Substitutions in a minibinder for pyridoxamine 5'-phosphate oxidase

The target is a bacterial pyridoxamine 5'-phosphate oxidase: MAEFDADFVNTINLPGRIGVLATADADGKPNAAYFGSPRLNEDGQLVMGMMENHSLANLEANPYAVFFTVKEAPVGFNTPGWRLYLECKQIDREGELLAQVKQAIASAVGEDAAAGIKAGVLFEVTRVRPLVDMSKG

The starting minibinder, our first template: SERERVFREQSRELLRELRKLPKDAKAREAAALVERYLADPGKATEEELLRIAHAIDFQFDDMYDN

The predicted pose of the binder on its target:
Amino acid sequence: MAEFDADFVNTINLPGRIGVLATADADGKPNAAYFGSPRLNEDGQLVMGMMENHSLANLEANPYAVFFTVKEAPVGFNTPGWRLYLECKQIDREGELLAQVKQAIASAVGEDAAAGIKAGVLFEVTRVRPLVDMSKG
Amino acid sequence: SERERVFREQSRELLRELRKLPKDAKAREAAALVERYLADPGKATEEELLRIAHAIDFQFDDMYDN
């Protein structure tokens, strides 16, 4: 189980932060889409809901992804942000994970929005990098 | 502040979307929360602001053909 710094967890789970999920098909052709709703659970796994879209199709063929986050715009040198390297471990088109993500959406914006969600998706976080990597050369 | 102004703008957009679902009880509850916030932003609790921000996060998910 990954051990995460509190600032990292707070940035990822902060409502209103910017989030983009990058995925690729089996040939490595990339896609990127805006997702504000992904959250880390208590086990340090990233969880989200998805409809039938390019991101979901990519994940079914290629489990590797990156979630790019930044706290806010405009982006400066000190703006908190992270790159999460991900491996998709679970895509539930029925069952508890799907029910969990639908309940979160239903509670926030209503049952009709939740009805559109086709999959609950769970990722292991395999690597974390800061938004701006200031490693000395 | 600029961030508070932007958040009010986002909240107005959320409210417009929620009002398109008048028979959805949860959407009506969320709309009422946003309406109260917009009527008097200074009275909103931290919990209420986070609930609104969380709802905005789902609104901006690029769900369909992304």

All structures and binding outcomes here are computed, and none has been measured.

In the binder, F60 grazes target Y34, D65 grazes target N53 and H54, and N66 also brushes that histidine. What verdict describes the effect of F60->M/D65->Q/N66->S on binding?

Prediction: Decline. The candidate cannot be placed reliably on the target, and such faint contacts do not explain why. The template stays.

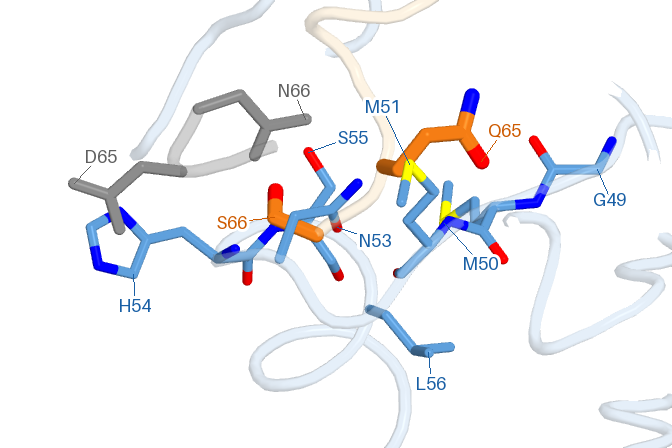
D65->Q/N66->S in an overlay near target N53, H54 and S55, with old side chains gray, new ones orange and target residues blue. Each close-up shows one of several predicted models, with close polar atoms joined by dashes; the text follows the consensus of the predictions, so the two can differ.

Binder D24 hydrogen-bonds to the backbone of target E111 and D112, A30 skims target A108, and D57 forms a salt bridge with target R39. Would D24->K/A30->Y/D57->L bind more strongly or more weakly?

Prediction: Far more weakly, it seems. The new contacts are uncertain, but leucine cannot pair with arginine's charge, which may contribute.

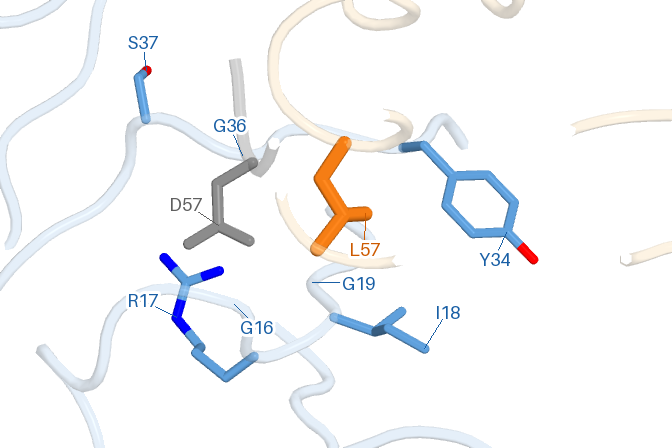
D57->L near target G16, G36 and S37.

Binder L21 rests against target D112 and A53 against target P15, while A55 scarcely reaches target A108 and V109. Is L21->K/A53->L/A55->W likely to strengthen binding?

Prediction: No, it probably weakens it. No dependable pose emerges; bulky replacements for the alanines may crowd their helix against the target.

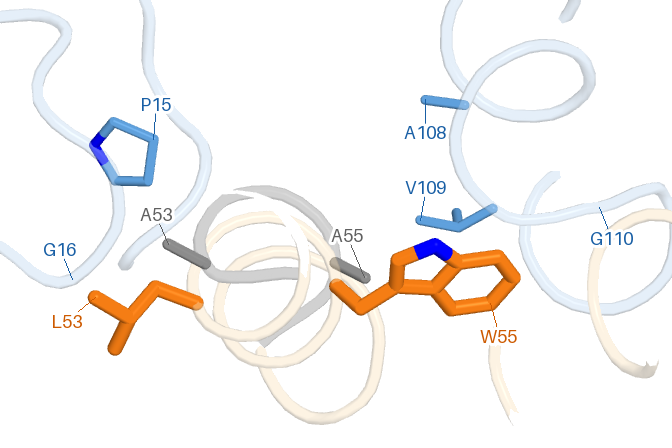
A53->L/A55->W near target P15, A108 and V109.

Binder K26 lightly touches target A106, G110 and E111. Binder D61 hydrogen-bonds to the backbone of target G36 and S37 and to the S37 side chain. Is K26->H/D61->R a gain or a loss?

Prediction: Seemingly a loss. The pose is uncertain, but a long, positive arginine is unlikely to replace a compact hydrogen-bond acceptor.

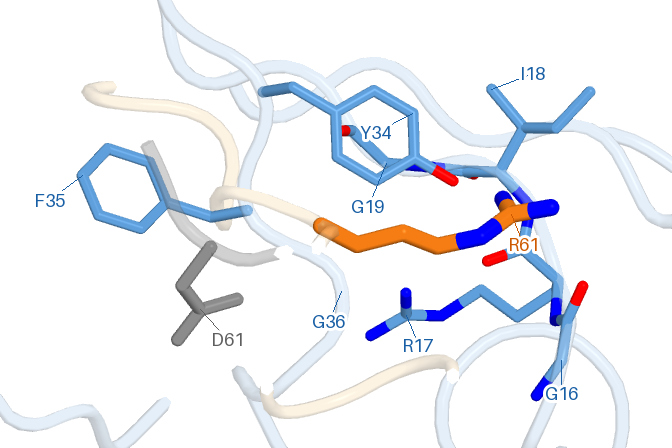
D61->R in an overlay near target Y34, F35 and G36.

Binder H54 brushes target P15, R39 and A108, while D57, besides its salt bridge, hydrogen-bonds to the backbone of target G16. What does H54->R/D57->M mean for binding?

Prediction: Decline. Methionine cannot make aspartate's polar contacts, a plausible cause, though there is no trustworthy pose and neither substitution is tested alone.

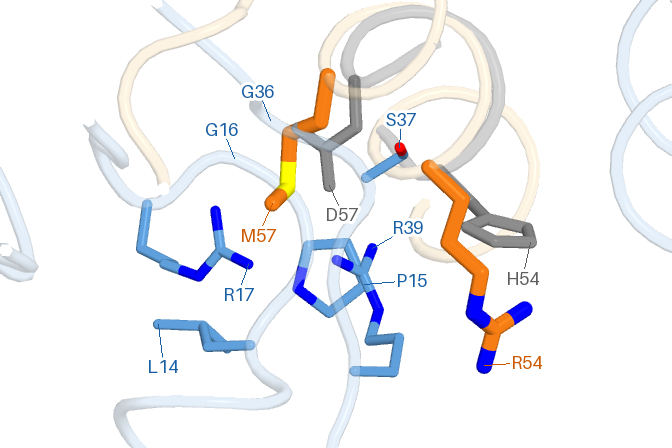
H54->R/D57->M in an overlay near target P15, G16 and R39.

Binder D24 lies against target G110, D61 against target F35 and S37, and Y64 against target M51. Would D24->Y/D61->Q/Y64->N be a stronger or a weaker candidate?

Prediction: Weaker, it seems. Its placement is unresolved. Removing both aspartates may disrupt their hydrogen bonds to the target's loops.

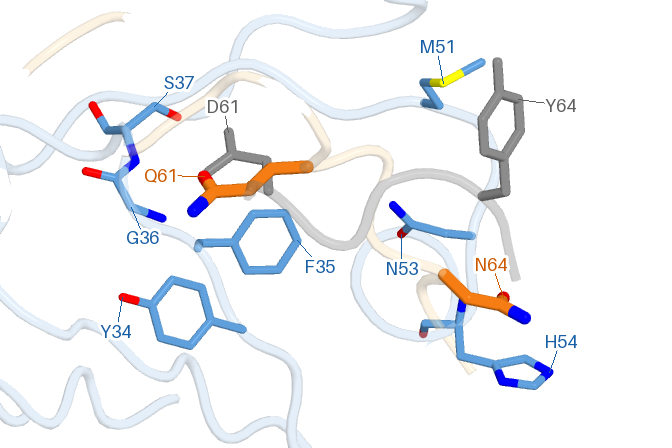
D61->Q/Y64->N in an overlay near target G36, S37 and M51.

Binder D61 sits at the target's G36 and S37, while M63, in the binder's tail, nestles against target M51 and I117. Is D61->L/M63->V likely to help binding?

Prediction: No, it probably hurts. No new contacts can be trusted, but leucine's side chain cannot hydrogen-bond, again suggesting that position 61 suits aspartate.

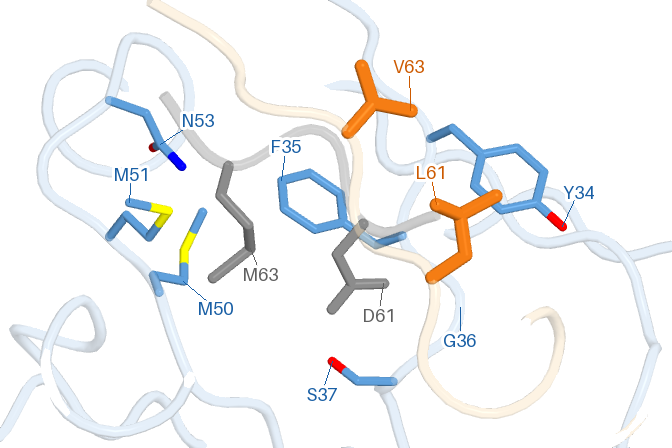
D61->L/M63->V near target G36, S37 and M51.

Binder D57 pairs with target R39, and the terminal N66 only skims target H54. Would you call D57->T/N66->P a gain or a loss?

Prediction: Seemingly a loss. The pose is unclear. Threonine is polar but uncharged, so polarity alone may not suffice at 57; proline could also constrain the tail.

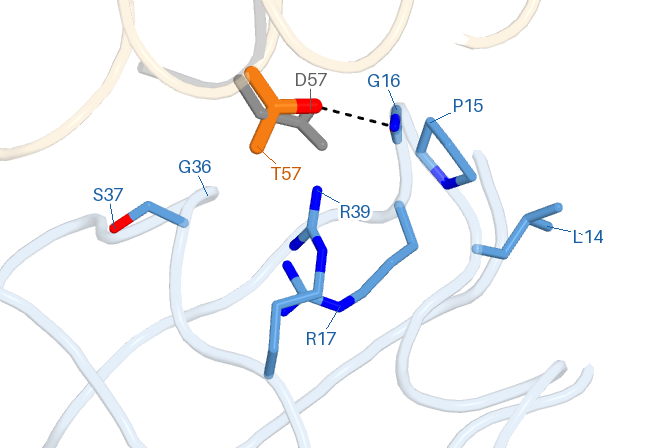
D57->T near target P15, G16 and R39.

In the binder's second helix, K26 grazes target A106, G110 and E111, and A27 grazes target V109 and G110. Which word sums up K26->S/A27->L for binding?

Prediction: Decline. With no reliable pose, these slight contacts leave the result unexplained.

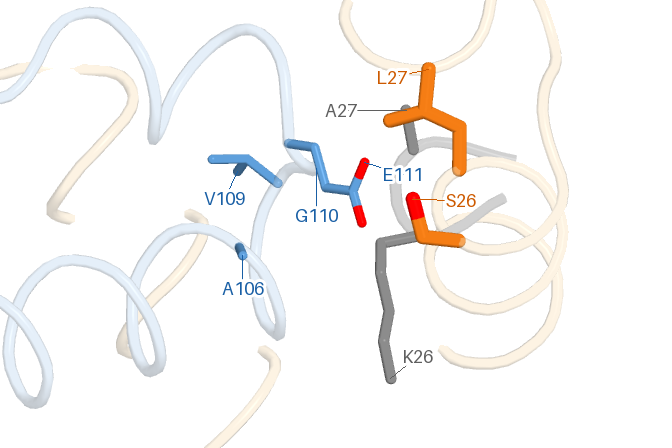
K26->S/A27->L near target A106, V109, G110 and E111.

Binder D57 bridges to target R39, F58 lies against target S37, A104, I105 and A108, and D62 meets target A33 and Y34. Would D57->G/F58->G/D62->N be stronger or weaker?

Prediction: Weaker, it seems. The candidate has no clear placement. The glycines remove a charge and a hydrophobic ring, and may also loosen the binder's third helix.

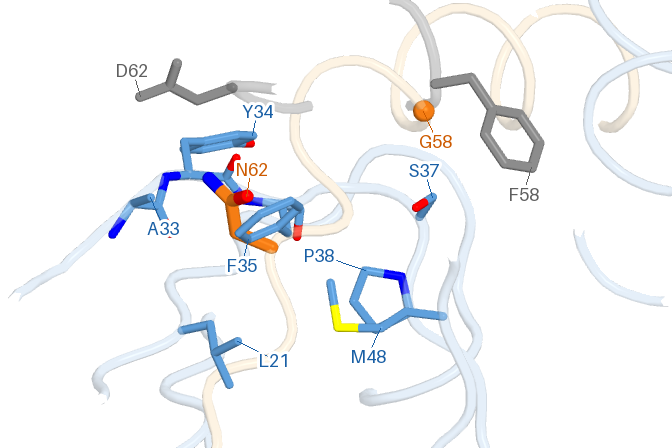
F58->G/D62->N in an overlay near target A33, Y34 and S37.

Binder K26 brushes the target around G110, L50 leans on target P15, and D57 engages target G16 and R39. Is K26->R/L50->P/D57->E likely to strengthen binding?

Prediction: No, it probably weakens it greatly. Charges are preserved, yet no convincing pose results. Proline may distort the helix, and glutamate may be too long for aspartate's place.

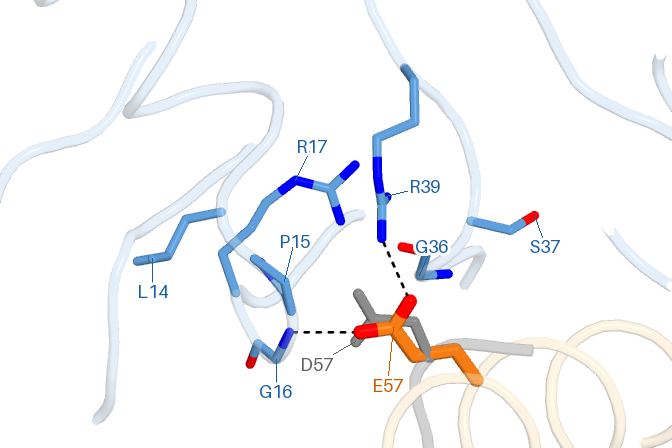
D57->E near target P15, G16 and R39.

Binder D57 fits against target P15 and G36, and M63 against target M51 and I117. In your view, is D57->H/M63->V a gain or a loss?

Prediction: Seemingly a large loss. The new contacts are unknown, but a bulkier, mostly neutral histidine probably forfeits the salt bridge to target R39.

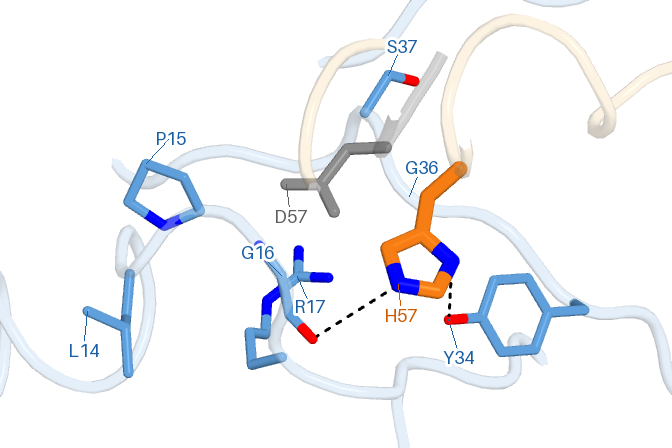
D57->H near target P15, G16 and G36.

Binder D24 bonds to the target backbone at E111 and D112, D57 does so at G16, and M63 touches target M51 and I117. What word captures the binding consequence of D24->H/D57->S/M63->T?

Prediction: Decline, and a steep one. No pose is dependable. Losing both aspartates' interactions is a plausible cause, though the substitutions cannot be separated.

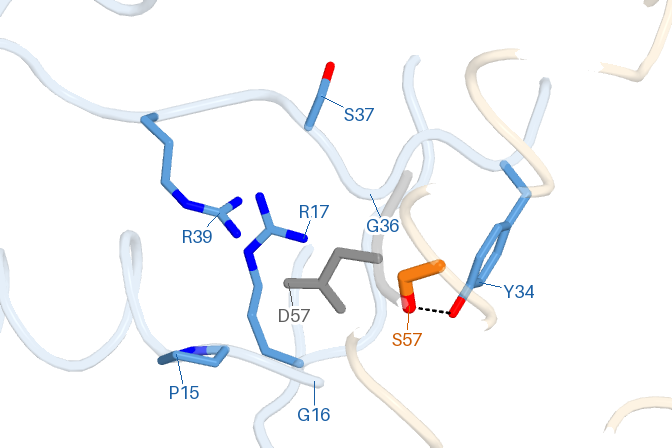
D57->S near target G16, G36 and R39.

Binder L21, in a loop, rests on target D112, while D65 hardly reaches target N53 and H54. Would L21->S/D65->S be a stronger or a weaker candidate?

Prediction: Far stronger, it seems. Binder S21 still touches target D112 and now hydrogen-bonds to it, while S65 makes no lasting contact. Binder D62 gains contact with target F35, and Y64 leaves target M51. A hydroxyl probably suits the target's carboxylate better than leucine does, although either substitution could be responsible. Both carry forward into the new template.

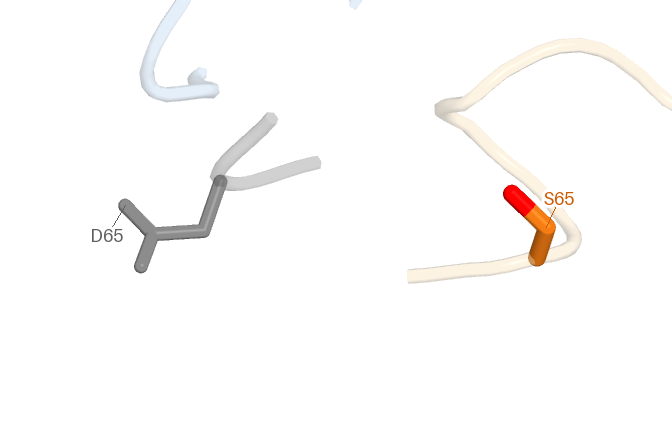
D65->S in an overlay, with no target residue near enough to draw.

Binder L14, in the first helix, skims target V109, and K26 skims target A106, G110 and E111. Is L14->G/K26->I likely to improve on this template?

Prediction: No, it probably weakens binding greatly. The pose is uncertain, and the old contacts explain little. Glycine may destabilize the binder's own helix.

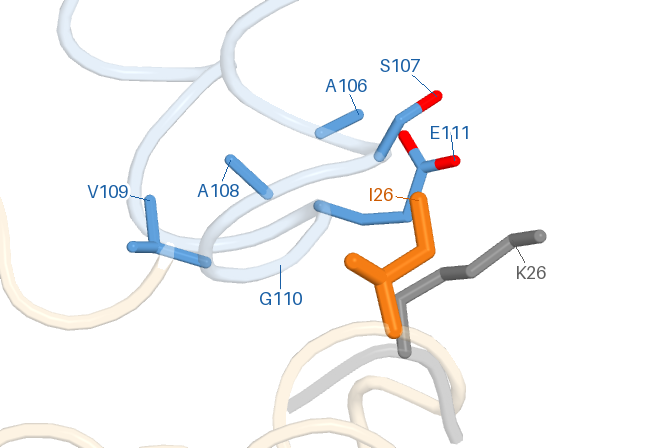
K26->I in an overlay near target A106, G110 and E111.

Binder R3 and D57 form salt bridges with target E72 and R39 respectively, and A27 brushes target V109 and G110. Would you judge R3->K/A27->M/D57->H a gain or a loss?

Prediction: Seemingly a large loss. No reliable pose is available. Lysine keeps the charge at 3, so suspicion falls more on losing D57, though crowding at 27 is also possible.

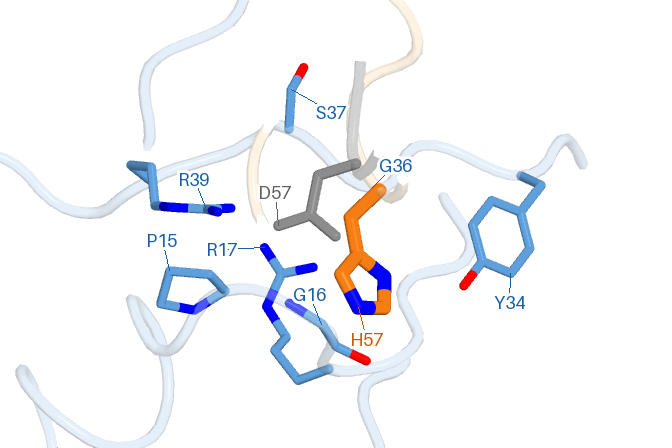
D57->H in an overlay near target P15, G16 and R39.

In the template, K26 grazes the target around G110, while H54 touches target P15 and hydrogen-bonds to target R39. Binder D62 lies on target A33 and F35 and shares a backbone hydrogen bond with target Y34. What does K26->G/H54->R/D62->L mean for binding?

Prediction: Improvement, and a large one. Binder L62 settles against target M51, A113 and I117, as M63 gives up M51. Binder R54 keeps target P15 without the bond to R39, and G26 only brushes target V109 and G110. Relative to the template, F58 adds contact with target A104, and N66 meets target A33 and hydrogen-bonds to the Y34 backbone.

Covering a hydrophobic patch with leucine is a plausible reason, though no substitution is isolated. R54 is tolerated here, which suggests that the earlier H54->R/D57->M suffered mainly from losing D57. All three substitutions carry forward.

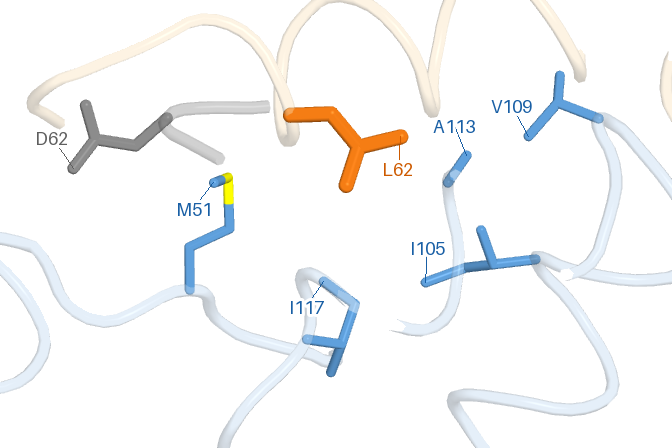
D62->L in an overlay near target M51, A113 and I117.

The best design overall carries L21->S/K26->G/H54->R/D62->L/D65->S. Its interface is confidently modelled, and it is predicted to bind far better than the start: SERERVFREQSRELLRELRKSPKDAGAREAAALVERYLADPGKATEEELLRIARAIDFQFDLMYSN

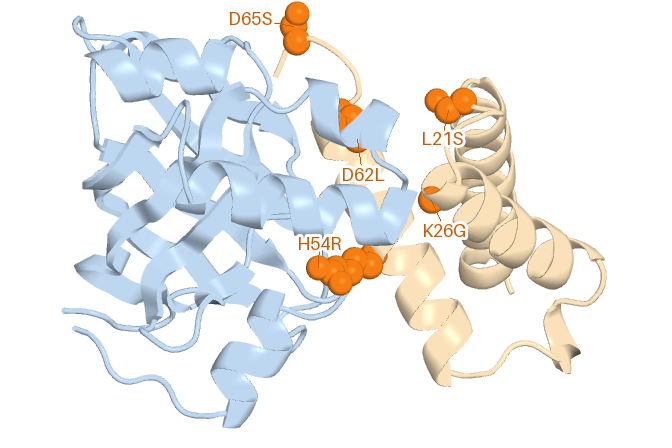
The final complex, target pale blue and binder pale orange, with side chains that differ from the start as orange spheres.

What, then, does this target want? The predictions favor a third helix carrying short, acidic side chains at 57 and 61: D57 for target R39 and the G16 backbone, and D61 for target G36 and S37. Every candidate replacing either ranks lower, though always with other substitutions present.

Around these, they favor hydrophobic side chains: L50 and A53 on target P15, F58 against target A104, I105 and A108, and L62 on target M51, A113 and I117. Polar residues complete the modelled interface, with R3 pairing with target E72, a small hydroxyl at 21 bonding to target D112, D24 holding the neighboring target backbone, and N66 bonding to target N31, Y34 and S55.

The predictions argue against giving up the aspartates at 24, 57 and 61 and, more tentatively, against bulk in place of the alanines facing the target. Glycine or proline at binder positions 14, 50 and 58 also appears only in lower-ranked candidates, although glycine is tolerated at 26.